Researcher: The target is a histidine phosphatase family protein, or possibly one domain of it, and the binder is a 67-residue minibinder.

Target: MRQLLLLRHAKSSWDDPGLPDHDRPLDSRGRRDAAAMGEAMRRLGLSPDIVLVSSARRTLETLAAIEPLEGSPLVDEHAELYLAPAEKMLAMLHAVPETARSVLLIGHNPGLHDLALALIGPSGLASGGEDARRLGEKYPTGALAEFAIATPWWGVEEGGGRLVRFLCPKDLPAAHG

Starting binder: SLREELQREMIEAIKAAGDEIDSDDFMDHFVRALARAGSDEEIRAVFRIFMAEAEAALRRRRRRRRR

Modelled complex:
Amino acid sequence: MRQLLLLRHAKSSWDDPGLPDHDRPLDSRGRRDAAAMGEAMRRLGLSPDIVLVSSARRTLETLAAIEPLEGSPLVDEHAELYLAPAEKMLAMLHAVPETARSVLLIGHNPGLHDLALALIGPSGLASGGEDARRLGEKYPTGALAEFAIATPWWGVEEGGGRLVRFLCPKDLPAAHG
Amino acid sequence: SLREELQREMIEAIKAAGDEIDSDDFMDHFVRALARAGSDEEIRAVFRIFMAEAEAALRRRRRRRRR
Repeated sequence: MRQLLLLRHAKSSWDDPGLPDHDRPLDSRGRRDAAAMGEAMRRLGLSPDIVLVSSARRTLETLAAIEPLEGSPLVDEHAELYLAPAEKMLAMLHAVPETARSVLLIGHNPGLHDLALALIGPSGLASGGEDARRLGEKYPTGALAEFAIATPWWGVEEGGGRLVRFLCPKDLPAAHG
Repeated sequence: SLREELQREMIEAIKAAGDEIDSDDFMDHFVRALARAGSDEEIRAVFRIFMAEAEAALRRRRRRRRR
């Protein structure tokens, strides 16, 4: 059994419209939300072996705000994850070393949301309860989806993920400002 | 560049619309659509579509604030 954690970057700042999109930082709410999610991850024992993170400033700052991550994961920053479509993310998952048991992917919508929906599939959406219903509606900034994967990484495909939980910042006591 | 200028204009529009727009979601879609556009004509067409949506959101915000 593999664990896949999908994290959308936290709320970003619009204070400096002159910055290239790639370089936009988190805002103060986003930093608090990410920190609260990091605390939730530690409480739940969500300890990735590998982190695949977009090179965008907001995704890197989200990673920094959720630290420390137990187990000192290998962090792979990828320019290819910046605004990547779901197909690109899936291809990167297929290349994950099979010795990794838990992968955290930090990325952007709509590709991240599309990937989550592809993994859970129509059957999983229909049967997954409140978390699946919420995932089907939207994937908020700072939200974390946990999937259980029964295949090797190279064999992950549509419908191949079981949604274990979907955590939104509004669910967390310290996240709201 | 044209993309950079239109991105700045879009950011001002989404700021004006406030909570009527999920700014991160809106802009991620907009930036991706711009990246797929191959010509200035296509870039402007993408901009018009998204700006119309942002302007609609601004009108909703103004109605709510007057109340």

What is the site like?

Modeller: It is mostly loops. The target's Trp14 and Pro17 meet the binder's first helix. The second helix also touches Trp14, and runs past a polar, basic patch (target Arg8, His9, Ser12, Arg24, Arg58 and Asn109) to Leu83 and Pro110. All structures and outcomes here are computed, not measured.

Researcher: Each round builds on the best design so far, the reference. Is Q7N+D24T a gain-of-affinity pair of swaps?

Modeller: No, predicted affinity falls sharply. In the reference, binder Asp24 in helix 2 hydrogen-bonds to target Ser12 and forms a salt bridge with target Arg24, while binder Gln7 only grazes target Asp21. The variant has no reliable placement. Losing the carboxylate is a plausible cause, though the swaps aren't separated.

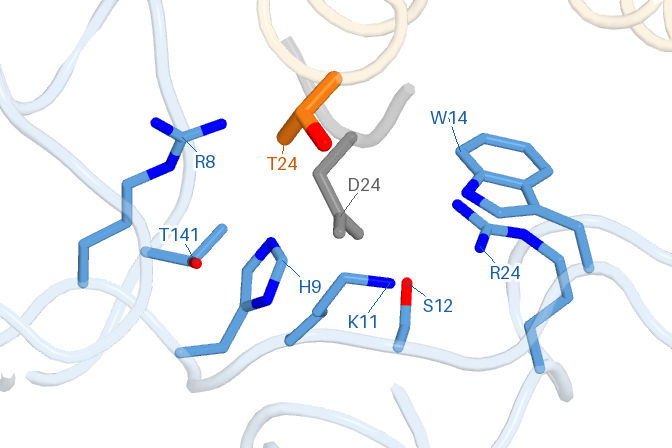
D24T, with the old side chain gray, the new one orange, and target residues including Ser12 and Arg24 blue. Here and below, any dashes link polar atoms that lie close in one sampled model; the text follows the consensus of the predictions, so the two can differ.

Researcher: True or false: D24S+M27L binds less tightly than the reference.

Modeller: True, far less tightly in the prediction. The swaps remove the binder's Asp24 charge and replace its Met27, which lies against target Trp14. No trustworthy pose emerges, so either change could be responsible.

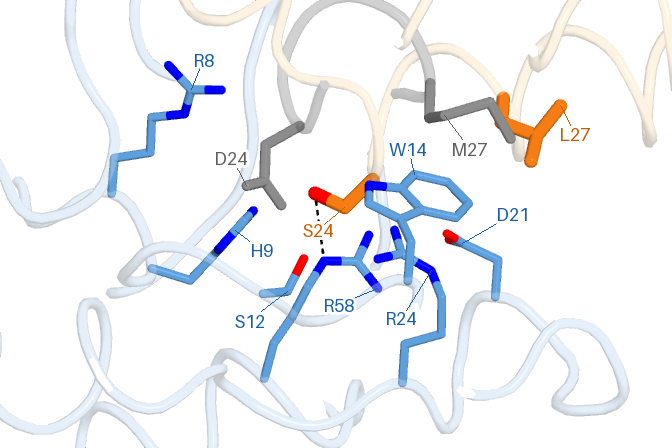
D24S+M27L with target Ser12, Trp14 and Arg24.

Researcher: What is the expected affinity change for M27L+D28Q?

Modeller: A large decrease. Binder Asp28 pairs with target Arg58 and touches Leu83, although it sits near the target's like-charged Asp21. Glutamine gives up that salt bridge, and branched leucine may fit target Trp14 less well than flexible methionine. With the variant's placement uncertain, both are inferences.

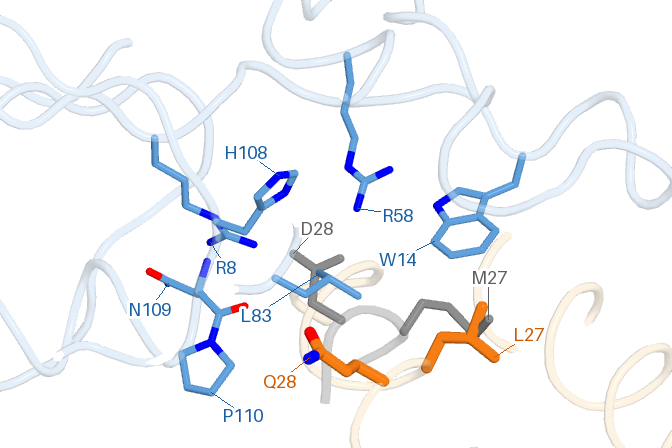
M27L+D28Q with target Trp14, Arg58 and Leu83.

Researcher: Good or bad for binding: S23M+M27I?

Modeller: Very bad, as modelled. Both helix 2 positions touch target Trp14 before and after, so the contacts don't explain the drop.

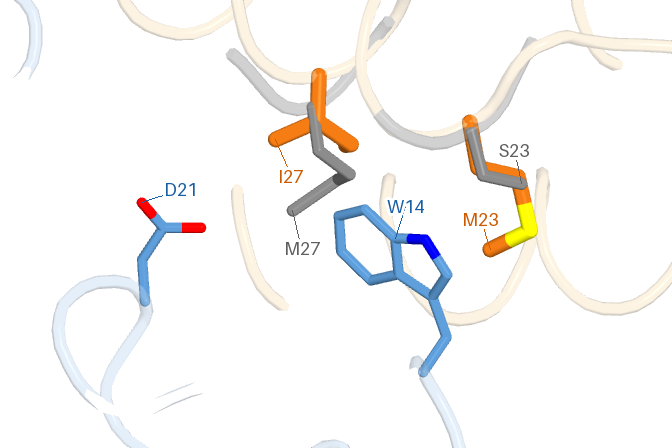
S23M+M27I with target Trp14 and Asp21.

Researcher: How would you describe the impact of D24L+H29I?

Modeller: Most likely strongly negative, by the prediction, and the binder has no dependable pose. Leucine cannot reproduce the side-chain bonds from binder Asp24 to target Ser12 and Arg24. Replacing binder His29, which rests on target Pro110, may add to the cost.

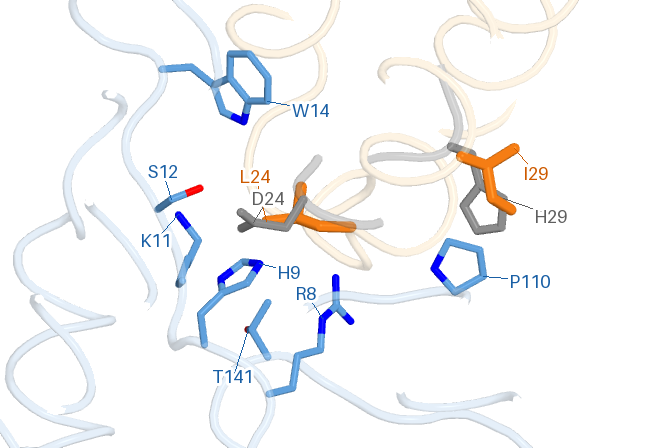
D24L+H29I with target His9, Ser12 and Pro110.

Researcher: Quick question: does D25L+R32W make it bind better?

Modeller: No, it is predicted to bind worse. Binder Asp25 has a salt bridge to target Arg8 and a hydrogen bond to Asn109, whereas leucine merely touches Asn109. At binder position 32, tryptophan lies on target Leu83, where arginine lay on Pro110. Binder Asp22 picks up target Arg8, apparently without making up the difference.

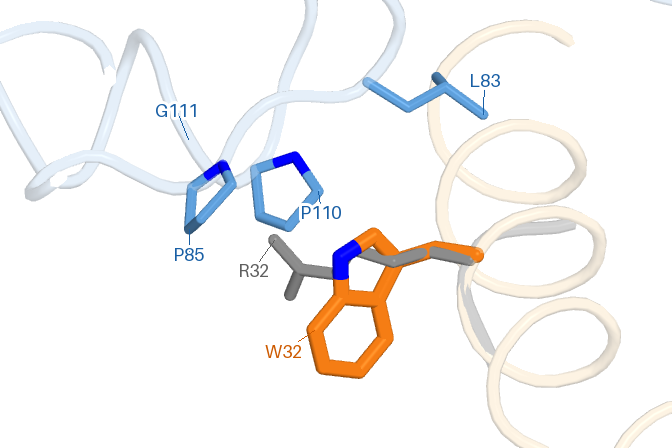
R32W with target Leu83, Pro85 and Pro110.

Researcher: Does K15L+D28H bring a gain in affinity?

Modeller: No, predicted affinity is about unchanged, so the reference stays. Binder Leu15 still touches target Trp14 but loses lysine's hydrogen bond to its backbone. Binder His28 loses the bridge to target Arg58 and only brushes Leu83. The pose shifts, giving up contacts with target Thr141, Asn109 and Pro110. New bonds may compensate: binder Asp19 and Asp22 pair with target Arg29 and Arg8, and binder Ser23 hydrogen-bonds to target Trp14.

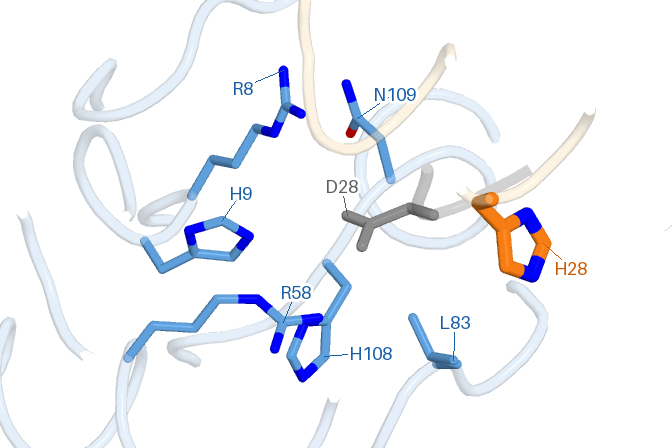
D28H with target Arg8, Arg58 and Leu83.

Researcher: True or false: I11L+S23D binds less tightly than the reference.

Modeller: True, modelled binding is much weaker, with no convincing pose. Binder Ile11 sits against target Trp14 and Pro17, and binder Ser23 also meets Trp14. Reshaping the first or putting a charge beside that ring could disturb the fit.

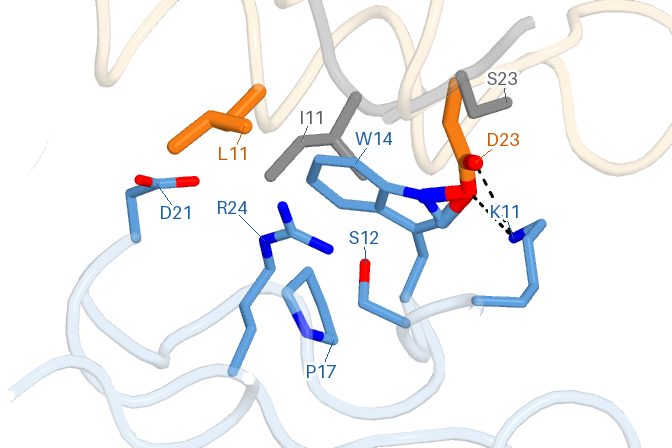
I11L+S23D with target Trp14 and Pro17.

Researcher: What affinity change is expected for I11L+D24Q?

Modeller: A steep decrease, and the binder cannot be placed reliably. Glutamine can hydrogen-bond, but it is neutral and longer than binder Asp24, so it may suit target Ser12 and Arg24 poorly. The share due to I11L is unknown.

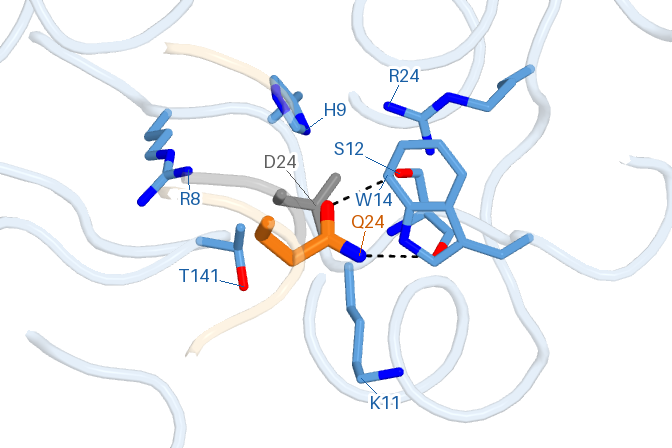
D24Q with target His9, Ser12 and Arg24.

Researcher: Is D24T+D25E good or bad for binding?

Modeller: Very bad, according to the prediction. Binder position 25 keeps the charge that pairs with target Arg8, on a longer side chain, while position 24 again loses its carboxylate near target Ser12. The pose is too uncertain to read new contacts from.

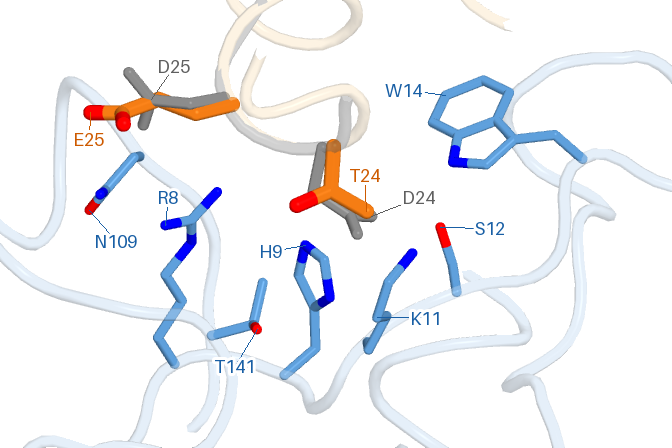
D24T+D25E laid onto the earlier design's pose, with target Arg8, Ser12 and Asn109.

Researcher: What impact does E4R+Q7E have on binding?

Modeller: A positive one, the prediction suggests, and this becomes the reference. Binder Glu4 in helix 1 has no steady contact, but arginine hydrogen-bonds to the backbone of target Gly18 and lies against Pro20. Its long chain and hydrogen-bond donors seem well suited to that loop. Binder position 7 still only skims target Asp21, so the contacts point to Arg4, though neither swap is tested alone.

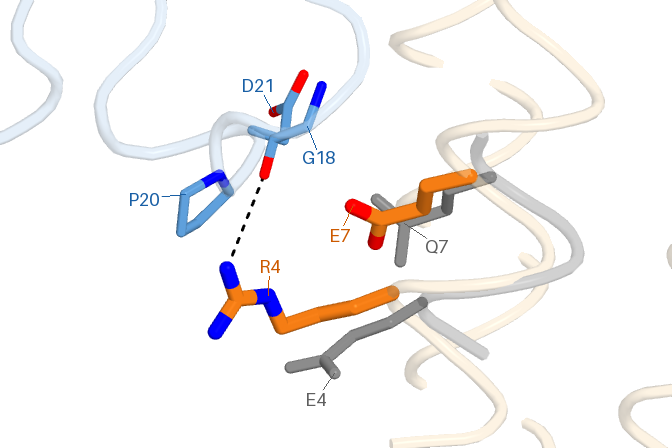
E4R+Q7E with target Gly18, Pro20 and Asp21.

Researcher: Briefly, does E12A+D22W improve binding?

Modeller: No, computed binding is worse. Binder Ala12 settles against target Pro17, which glutamate hardly reached, and helix 1 adds contacts with target Asp15, Asp21 and Arg24. But in the binder's loop, Asp22 has a salt bridge to target Lys138, and tryptophan finds no steady partner. That loss may outweigh the gains.

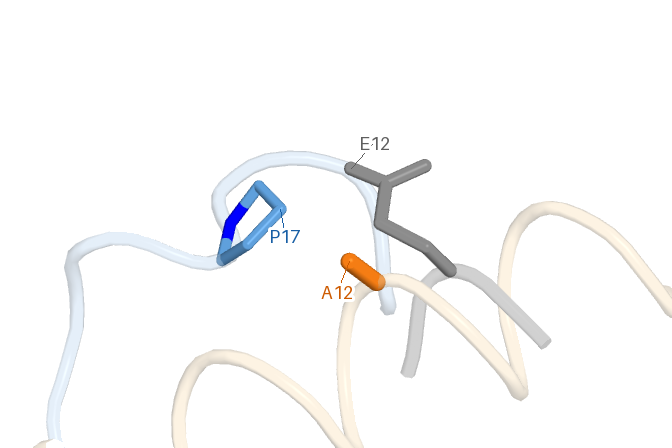
E12A with target Pro17.

Researcher: Is D25Y+D28W a gain-of-affinity change?

Modeller: No, it greatly reduces predicted affinity and leaves no credible pose. Both binder aspartates form salt bridges, to target Arg8 and Arg58 respectively. Bulky neutral rings cannot replace those charges and may crowd the patch.

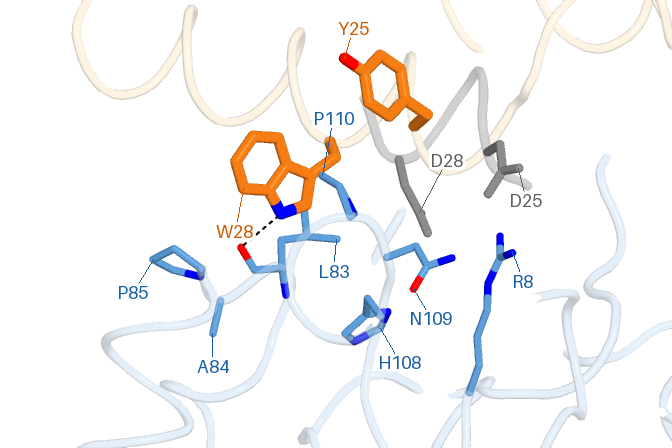
D25Y+D28W with target Arg8, Leu83 and Asn109.

Researcher: True or false: E7R+R8V weakens binding.

Modeller: True, and the predicted loss is large. Binder Arg8 rests on target Pro17, a contact the shorter valine loses, while binder Arg7 only brushes target Leu19 and Asp21. Binder Arg4 also comes off target Pro20. Helix 1 seems less well seated, despite a new hydrogen bond from binder Ser23 to target Trp14.

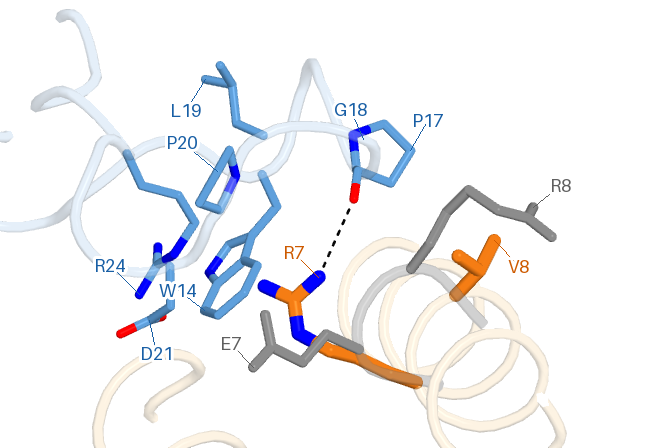
E7R+R8V with target Pro17, Leu19, Pro20 and Asp21.

Researcher: What is the expected change for R4V+D22S?

Modeller: A large decrease in affinity. Neither new residue holds a steady contact, so the links to target Gly18, Pro20 and Lys138 go, and binder Arg8 leaves target Pro17. Binder Asp24 and Asp28 gain salt bridges to target Arg24 and Arg8, which apparently cannot compensate.

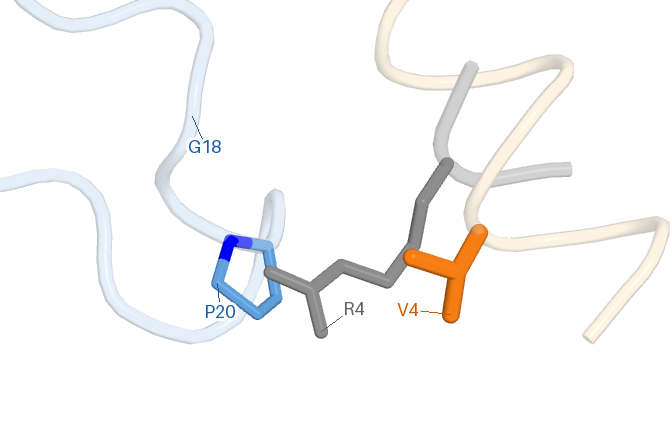
R4V with target Gly18 and Pro20.

Researcher: Good or bad: I11P+E12L?

Modeller: Bad, by a wide predicted margin. Binder Pro11 still meets target Trp14 and Pro17, and binder Leu12 and Lys15 gain contact with Pro17. However, the binder's Arg4 and Arg8 lose their packing against target Pro20 and Pro17. A mid-helix proline breaks backbone hydrogen bonding, so it may distort helix 1.

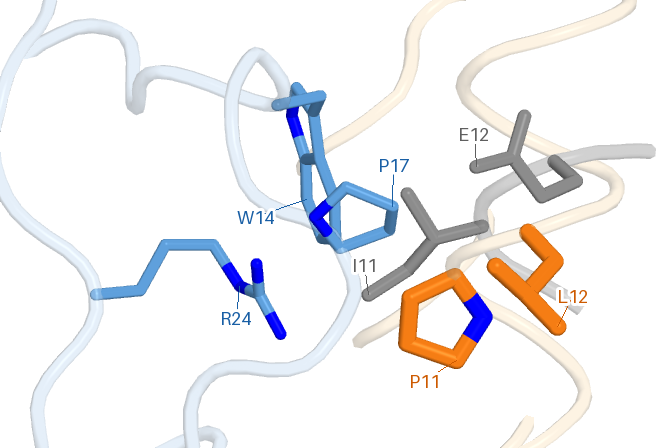
I11P+E12L with target Trp14, Pro17 and Arg24.

Researcher: How would you describe the impact of S23P+D28E?

Modeller: Most likely positive, going by the prediction, and both swaps are kept. Binder Glu28 retains target Arg58 and Leu83, adds a salt bridge to target Arg8, and hydrogen-bonds to the target's His9 and Asn109 backbone. Its extra carbon seems to carry the charge away from target Asp21 and toward these partners. Binder Pro23 touches target Trp14 as serine did, and sits at the start of helix 2, where proline is usually tolerated. Binder Asp24 trades packing against target His9 for Ser12 and Trp14. The credit cannot be divided between the swaps.

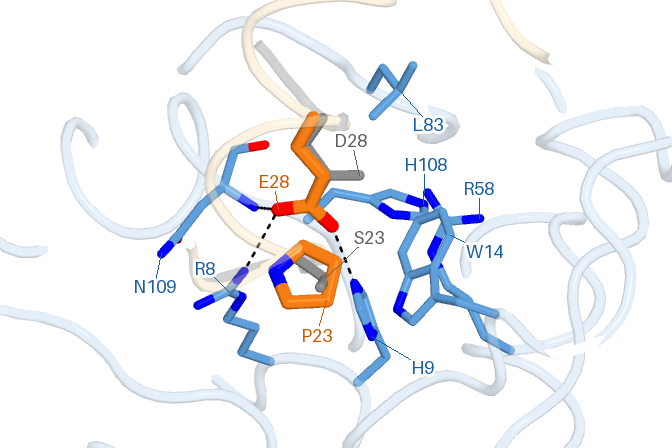
S23P+D28E with target Arg8, His9, Trp14, Arg58 and Asn109.

Researcher: Which design is best overall?

Modeller: The one carrying E4R+Q7E+S23P+D28E, which is predicted to bind far better than the start, with a confidently modelled interface.

Final binder: SLRRELEREMIEAIKAAGDEIDPDDFMEHFVRALARAGSDEEIRAVFRIFMAEAEAALRRRRRRRRR

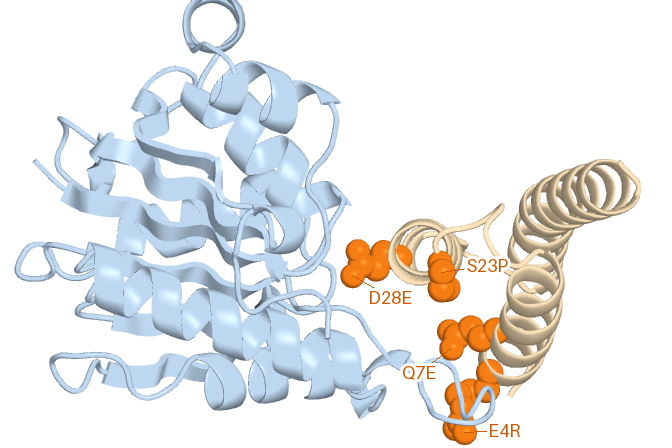
The final complex, with the target pale blue, the binder pale orange and the side chains that differ from the start as orange spheres.

Researcher: What does this target want from a binder?

Modeller: The predictions favor acids on helix 2 facing the polar, basic patch: binder Asp24 at target Ser12, Asp25 at target Arg8, and a glutamate at 28 long enough to reach both target Arg8 and Arg58. Around target Trp14 and Pro17, they favor nonpolar packing from binder Ile11, Pro23 and Met27. Long arginines at binder positions 4 and 8 extend the interface along the target's loop from Pro17 to Pro20.

They disfavor replacing binder Asp24, since every such variant lacks a reliable pose. Designs also fare worse with aromatic rings at both binder positions 25 and 28, leucine or isoleucine at 27, leucine or proline at 11, valine at 4 or 8, or no acid at 22. Because the swaps all come in pairs, each single-position preference remains an inference.